Client: The target is the RWD domain of the mouse E3 ubiquitin-protein ligase RNF14: DELLALASIYDADEFRKAESVQGGETRIYLDLPQNFKIFVSGNSNESLQNSGFEYTICFLPPLVLNFELPPDYPSSSPPSFTLSGKWLSPTQLSALCKHLDNLWEEHRGRVVLFAWMQFLKEETLTY

The starting binder is a nanobody: QVQLVESGGGMVQPGGSLRLSCAASGFTFSTSFMSWVRRAPGKGPEWVSTIDYEEGDAYYADSVKGRFTISRDNAKNTLYLQMNSLKPEDTALYYCARARLPYGDLEHAQHWGQGTQVTVSS

The two are predicted to dock like this:
């Protein structure tokens, strides 16, 4: 079963199968390049100008994918899912969702969760 | 198999209040993002509000902030929208939607109900 295979591949803090439904939650931790920087706006009514602050960070909170497999997955329907990432913009999250849908179309009839997790791990920072 | 059934709409005078309900079935409600979306006559869909599956994380369109409150009851698989201080501009068909993202992105809504009509008129 796909869920059992994924549970054997990933650590418990990366993948959790739900107890009572065909579904689960995966947390995708990204590897950051050296000297990765984020730009934080300082405009909070207390700022002198609309200046930002630049920070160098070594890690990001994970992306969280919550999913549920409908009865006709993978033959007819993709997994249903939610995707969140506190450090991603709405535009970035929308683009990631669109690509997951494209991957399903390329895998239609076959299981897709591993491909989704690999895409999110490897390509999110390029968005 | 997924069903979303809206209710609670009706006619109300400006300044009045209504509470909309959405009964959900066929999916795991307690781990889904849920949204209200409305469609006024002659206009396209407008996102109104989204609630995260953790209570307290709710998001609203600027046009309804301070007047509308989204809430959920996971024990009853029911989503609510409390609408206060209603204006004629709020007249629309209100839909319950299962969302994939925690903000107002209509492109990624997964499932929609049939809608309940709200009419604000004197």
């Amino acid at each position: 079963d796909e869920l059992l295979a994924l549970a054997s591949i990933y650590d418990a803090d990366e993948f959790r199968k739900a107890e009572s439904v065909q579904g689960g939650e995966t947390r995708i931790y990204l590897d950051l390049p050296q000297n990765f920087k984020i730009f934080v706006s300082g405009n909070s009514n207390e700022s002198l100008q609309n200046s930002g602050f630049e920070y160098t960070i070594c890690f990001l909170p994970p992306l969280v994918l919550n999913f549920e497999l409908p009865p006709d997955y993978p033959s007819s329907s993709p997994p249903s899912f939610t995707l969140s990432g506190k450090w991603l913009s709405p535009t970035q999250l929308s683009a990631l969702c669109k690509h997951l849908d494209n991957l399903w179309e390329e895998h239609r009839g076959r299981v897709v969760l591993f491909a989704w997790m690999q895409f999110l791990k490897e390509e999110t920072l390029t968005y | 198999q997924v069903q979303l059934v809206e209710s609670g709409g009706g006619m109300v005078q400006p300044g009045g209040s209504l509470r909309l309900s959405c009964a959900a079935s066929g999916f795991t409600f307690s781990t889904s993002f849920m949204s209200w979306v409305r469609r006024a006559p002659g206009k396209g869909p407008e996102w109104v509000s989204t609630i995260d599956y953790e209570e307290g994380d709710a998001y609203y369109a600027d046009s309804v902030k301070g007047r509308f409150t989204i809430s959920r009851d996971n024990a009853k698989n029911t989503l609510y929208l409390q609408m206060n201080s209603l204006k004629p501009e709020d007249t629309a068909l209100y839909y319950c939607a299962r969302a994939r993202l925690p903000y107002g992105d209509l492109e990624h809504a997964q499932h929609w109900g049939q809608g309940t009509q709200v009419t604000v008129s004197s």

Where does it sit?

Consultant: Across target strands that include Glu68 and Ser80 to Ser84, and a helix bearing Pro90, Leu93, Ser94, Cys97, Lys98 and Asp101. Numbering is sequential along each chain, with no antibody scheme. All structures and effects here are computed predictions, unverified by measurement.

Client: How would binding shift if the binder changed Tyr53 to Thr in CDR2 and Gln110 to Tyr in CDR3?

Consultant: It would probably not shift, so the starting design remains the incumbent, our best so far. Tyr53 only grazes target Thr82, while Gln110 hydrogen-bonds to the backbone of target Phe81. The new design cannot be placed reliably, so contacts cannot explain the tie.

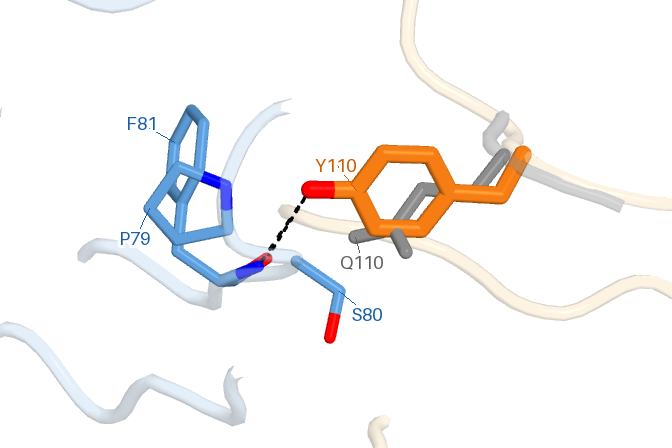
Gln110 to Tyr by target Pro79, Ser80 and Phe81, with the old side chain gray, the new orange and target residues blue. The close-ups each come from a single predicted structure, whose polar contacts are dashed; the text goes by what most predictions agree on, which may be fewer bonds.

Client: After Leu101 to Ile and His108 to Gln, both in CDR3, does the binder attach better?

Consultant: Yes, it is predicted to attach better, and both changes are kept. Leu101 lies against target Leu83, Leu93, Ser94 and Cys97, whereas Ile retains only Leu93. Gln108 preserves histidine's hydrogen bond to target Ser94 and packing against Ser94 and Cys97, but loses Lys98 and the bond to Ser94's backbone. These sparser contacts do not explain the gain.

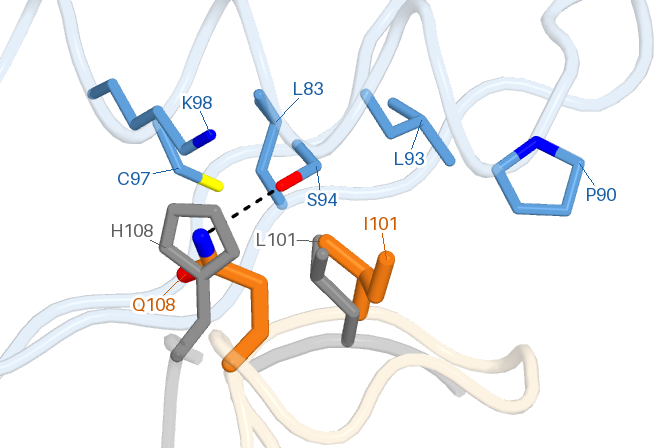
Leu101 to Ile and His108 to Gln by target Leu83, Leu93, Ser94, Cys97 and Lys98.

Client: Does the design with Ser32 to Gln, in CDR1, bind more tightly than the incumbent?

Consultant: No, modelled binding is essentially unchanged, and Ser stays. Either residue merely brushes target Thr82, so the longer polar side chain apparently finds nothing more to hold.

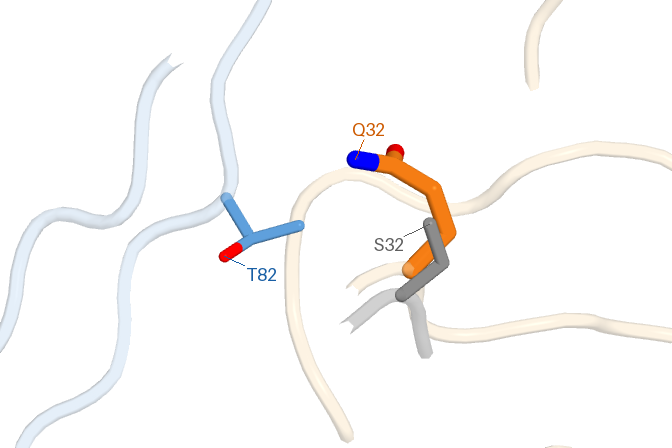
Ser32 to Gln beside target Thr82.

Client: Tell me plainly whether Phe33 to Asn in CDR1, with Arg100 to Glu in CDR3, helps or harms.

Consultant: It harms predicted binding greatly and is dropped. Phe33 rests on target Thr82 and Ser84. Arg100 lies against target Phe81, pairs backbones with Leu83 and forms a salt bridge with Asp101. The new design has no dependable pose. Glu would plausibly repel that aspartate, though losing the aromatic ring may also matter.

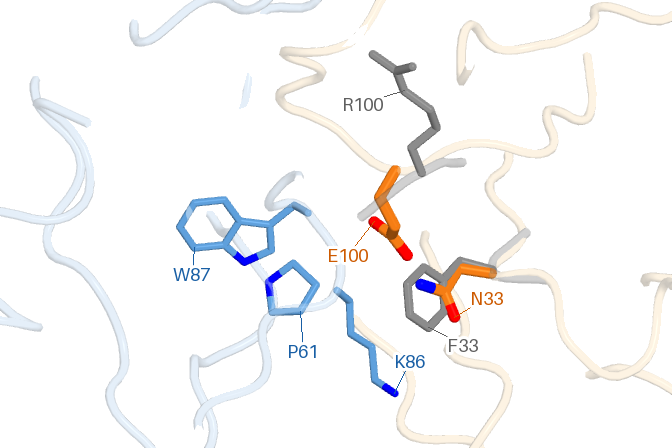
Arg100 to Glu and Phe33 to Asn, with the old binder overlaid on the new pose, by target Pro61, Lys86 and Trp87.

Client: With just Phe33 to His, would the binder hold on more firmly?

Consultant: No, about as firmly in the prediction, so Phe stays. His exchanges packing on target Thr82 and Ser84 for a hydrogen bond to Ser84, perhaps an even trade. A new salt bridge from binder Asp52 to target Lys86 brings no evident net benefit.

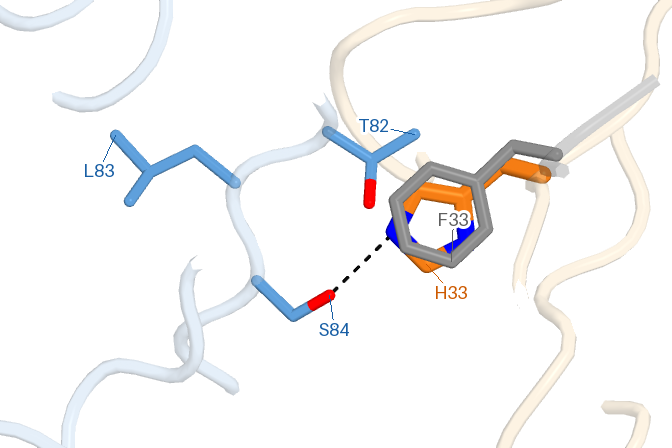
Phe33 to His by target Thr82, Leu83 and Ser84.

Client: How would binding shift with Phe33 to Tyr and, in CDR3, Tyr103 to Leu?

Consultant: It would likely weaken, so neither is kept. Tyr33 still covers target Thr82 and adds a hydrogen bond to Ser84. Tyr103 spans target Pro90 and Leu93, but Leu reaches only Pro90. Reduced cover of that hydrophobic patch may be the cost, although the two changes are not separated.

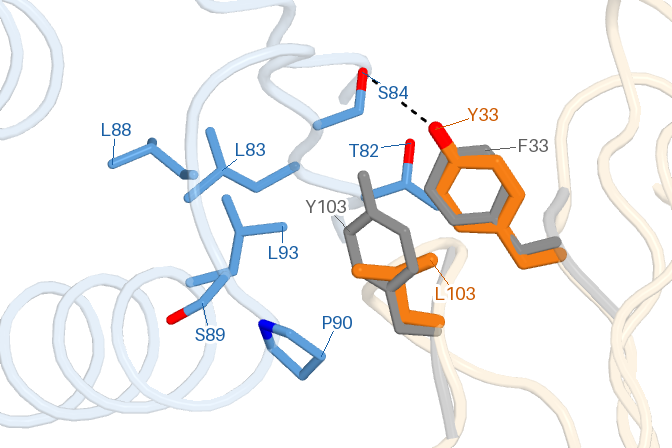
Phe33 to Tyr and Tyr103 to Leu by target Thr82, Ser84, Pro90 and Leu93.

Client: Does the binder attach better after returning Gln108 to His?

Consultant: No, it is expected to attach less well, and Gln stays. Both residues hydrogen-bond to target Ser94 and nestle against Ser94 and Cys97. His even adds a bond to Ser94's backbone, so the contacts offer no clear reason. This does isolate position 108: alongside binder Ile101, the predictions prefer Gln.

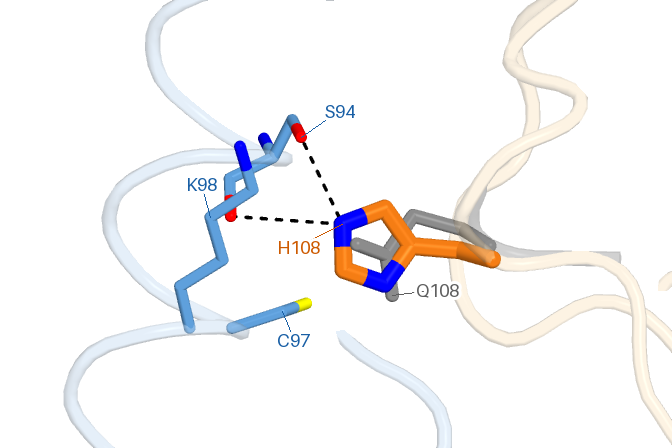
Gln108 to His by target Ser94, Cys97 and Lys98.

Client: Does the design with Thr28 to Tyr, in CDR1, and Tyr103 to Val bind more tightly?

Consultant: No, computed binding is weaker, and the incumbent stands. Tyr28 replaces threonine's side-chain hydrogen bond to target Glu68 with a backbone one, and leans on Val21 and Glu68. Val103 touches target Pro90 but misses Leu93. That echoes Leu103 and suggests the ring's reach matters, though again another change is involved.

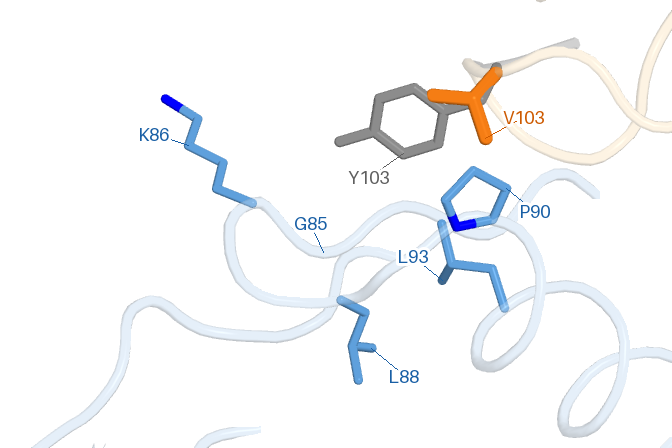
Tyr103 to Val by target Leu88, Pro90 and Leu93.

Client: Do Gly104 to Val and Gln108 to Asp, together in CDR3, help or harm?

Consultant: They harm predicted binding, and both are discarded. Gly104 skims target Pro90, while Val finds no lasting contact. The shorter Asp108 holds target Ser94 but loses Cys97. Nearby, binder Tyr103 leaves target Leu93, and binder Asp105 loses its hydrogen bond to target Ser94. Either the added charge or the loss of flexible glycine could unsettle the loop.

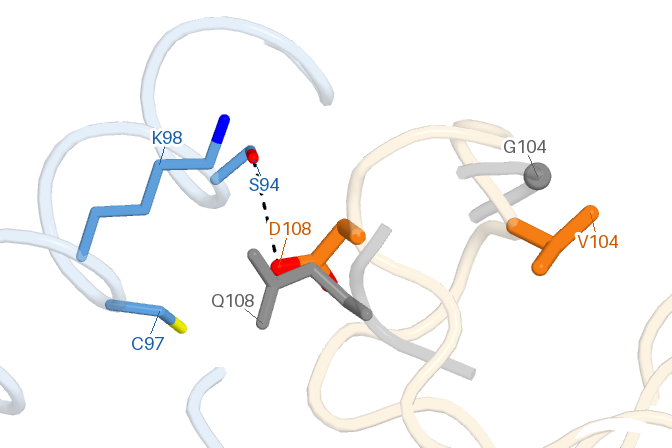
Gly104 to Val and Gln108 to Asp, with target Ser94, Cys97 and Lys98.

Client: With Arg100 to Leu alone, would the binder grip more firmly?

Consultant: No, far less firmly by prediction, so Arg stays. No trustworthy pose emerges. Leu could in principle keep the backbone pairing with target Leu83 and offer packing to Phe81, but it cannot form the salt bridge to target Asp101. Arginine's charge and length therefore seem central.

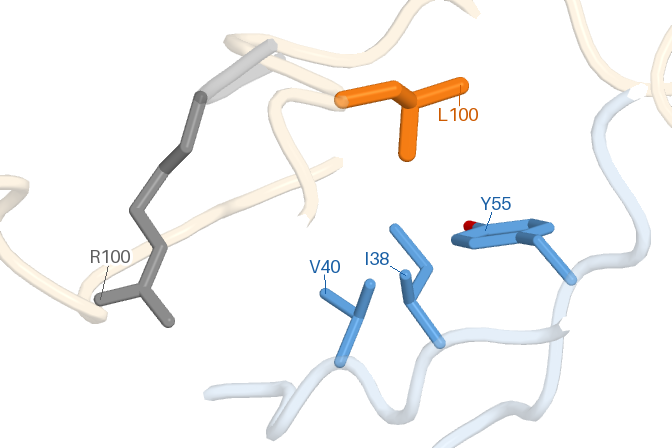
Arg100 to Leu, with the old binder overlaid on the new pose, by target Ile38, Val40 and Tyr55.

Client: How would binding shift if the binder took on Ser32 to Asn and Phe33 to His?

Consultant: It would probably strengthen, and this design becomes the incumbent. Asn32, like Ser, hardly meets target Thr82. His33 now hydrogen-bonds to target Ser84 while retaining the Thr82 packing that Phe provides. Since His alone is neutral, Asn may help seat the ring, but its effect without His is unknown.

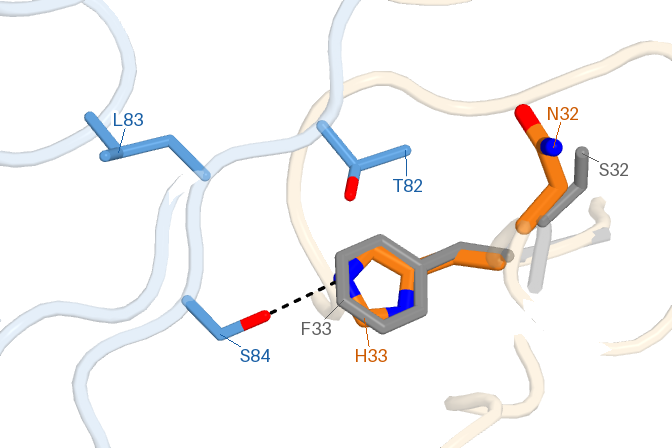
Ser32 to Asn and Phe33 to His by target Thr82, Leu83 and Ser84.

Client: After Glu55 to Asp, in CDR2, does the binder attach better?

Consultant: Yes, slightly better in the model, and the change is carried forward. Both acids form a salt bridge with Lys86, on a target loop. The shorter Asp may give up less freedom in making it, but the contacts show no difference.

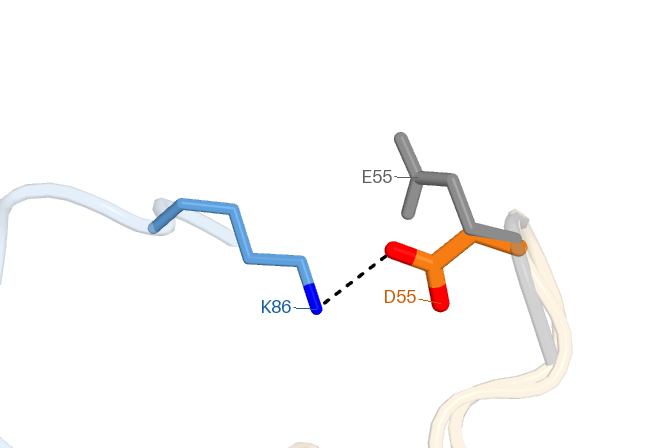
Glu55 to Asp beside target Lys86.

Client: Does the Asn32 to His design bind more tightly than this incumbent?

Consultant: No, predicted binding is about the same, so Asn remains. His settles against target Thr82, which Asn only brushes, yet that extra contact seems to be worth little.

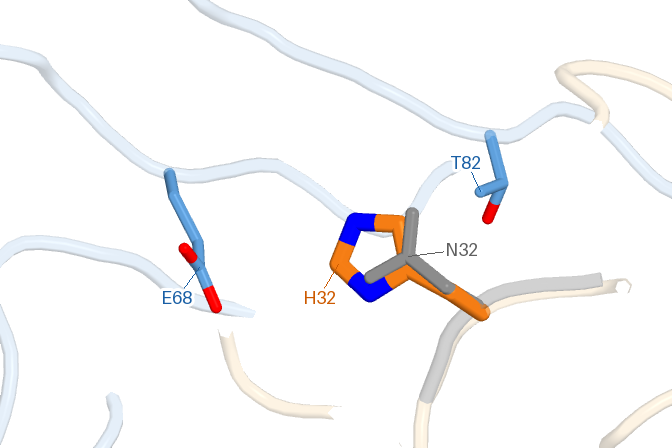
Asn32 to His by target Glu68 and Thr82.

Client: Plainly, does His33 to Thr help or harm?

Consultant: It harms modelled binding severely, and His stays. Thr loses the hydrogen bond to target Ser84 and scarcely reaches Thr82. Hydrogen bonds from binder Thr31 to target Asn66 and binder Tyr59 to target Lys86 also vanish. A small polar side chain is probably too short to replace the ring.

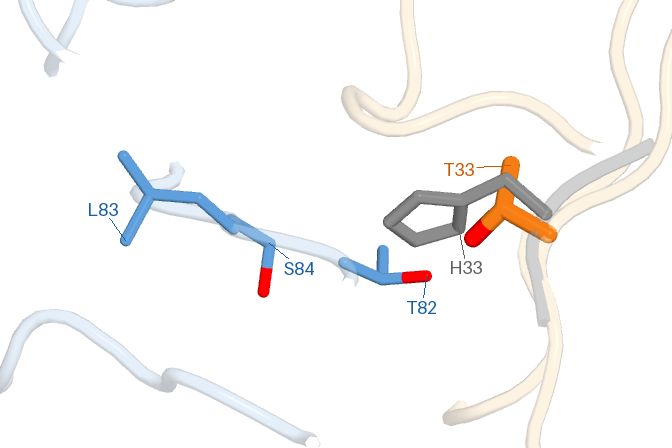
His33 to Thr by target Thr82, Leu83 and Ser84.

Client: With Ile101 to His, would the binder hold on more firmly?

Consultant: No, it is predicted to hold far less firmly, so Ile stays. In the incumbent, Ile presses against target Leu93 and Ser94. His keeps Leu93 and hydrogen-bonds to Ser94, but binder Gln108 loses its own bond to that serine, and binder Arg100 leaves target Cys97. A polar ring may suit this partly hydrophobic spot poorly and disturb its neighbors.

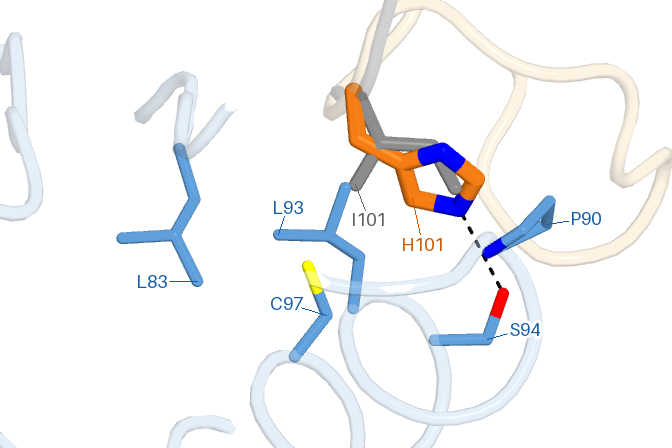
Ile101 to His by target Leu83, Pro90, Leu93, Ser94 and Cys97.

Client: Which design comes out best overall?

Consultant: The one combining Ser32 to Asn, Phe33 to His, Glu55 to Asp, Leu101 to Ile and His108 to Gln. It is predicted to bind far better than the start, with moderate confidence in its interface.

Its sequence is: QVQLVESGGGMVQPGGSLRLSCAASGFTFSTNHMSWVRRAPGKGPEWVSTIDYEDGDAYYADSVKGRFTISRDNAKNTLYLQMNSLKPEDTALYYCARARIPYGDLEQAQHWGQGTQVTVSS

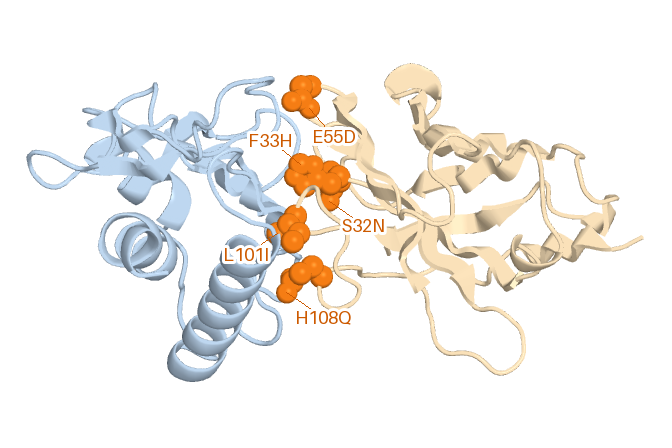
The final complex, with the target pale blue, the binder pale orange and side chains that differ from the start as orange spheres.

Client: So what does this target want from a binder?

Consultant: The predictions favor a CDR3 fitted to the target helix: Arg100 reaching target Asp101, an aliphatic residue such as Ile101 against target Leu93, and Gln108 on target Ser94 and Cys97. Less certainly, they favor a broad ring at 103 spanning target Pro90 and Leu93.

On the strands, they favor a ring at binder position 33, best as His paired with Asn32, meeting target Thr82 and Ser84. In CDR2, Asp52, Asp55 and Asp57 surround target Lys86, with Asp slightly preferred to Glu at 55.

They argue against Leu or an acid at binder position 100, His at 101 or 108, and small side chains at 33, and suggest caution about shrinking Tyr103 or combining Val104 with Asp108.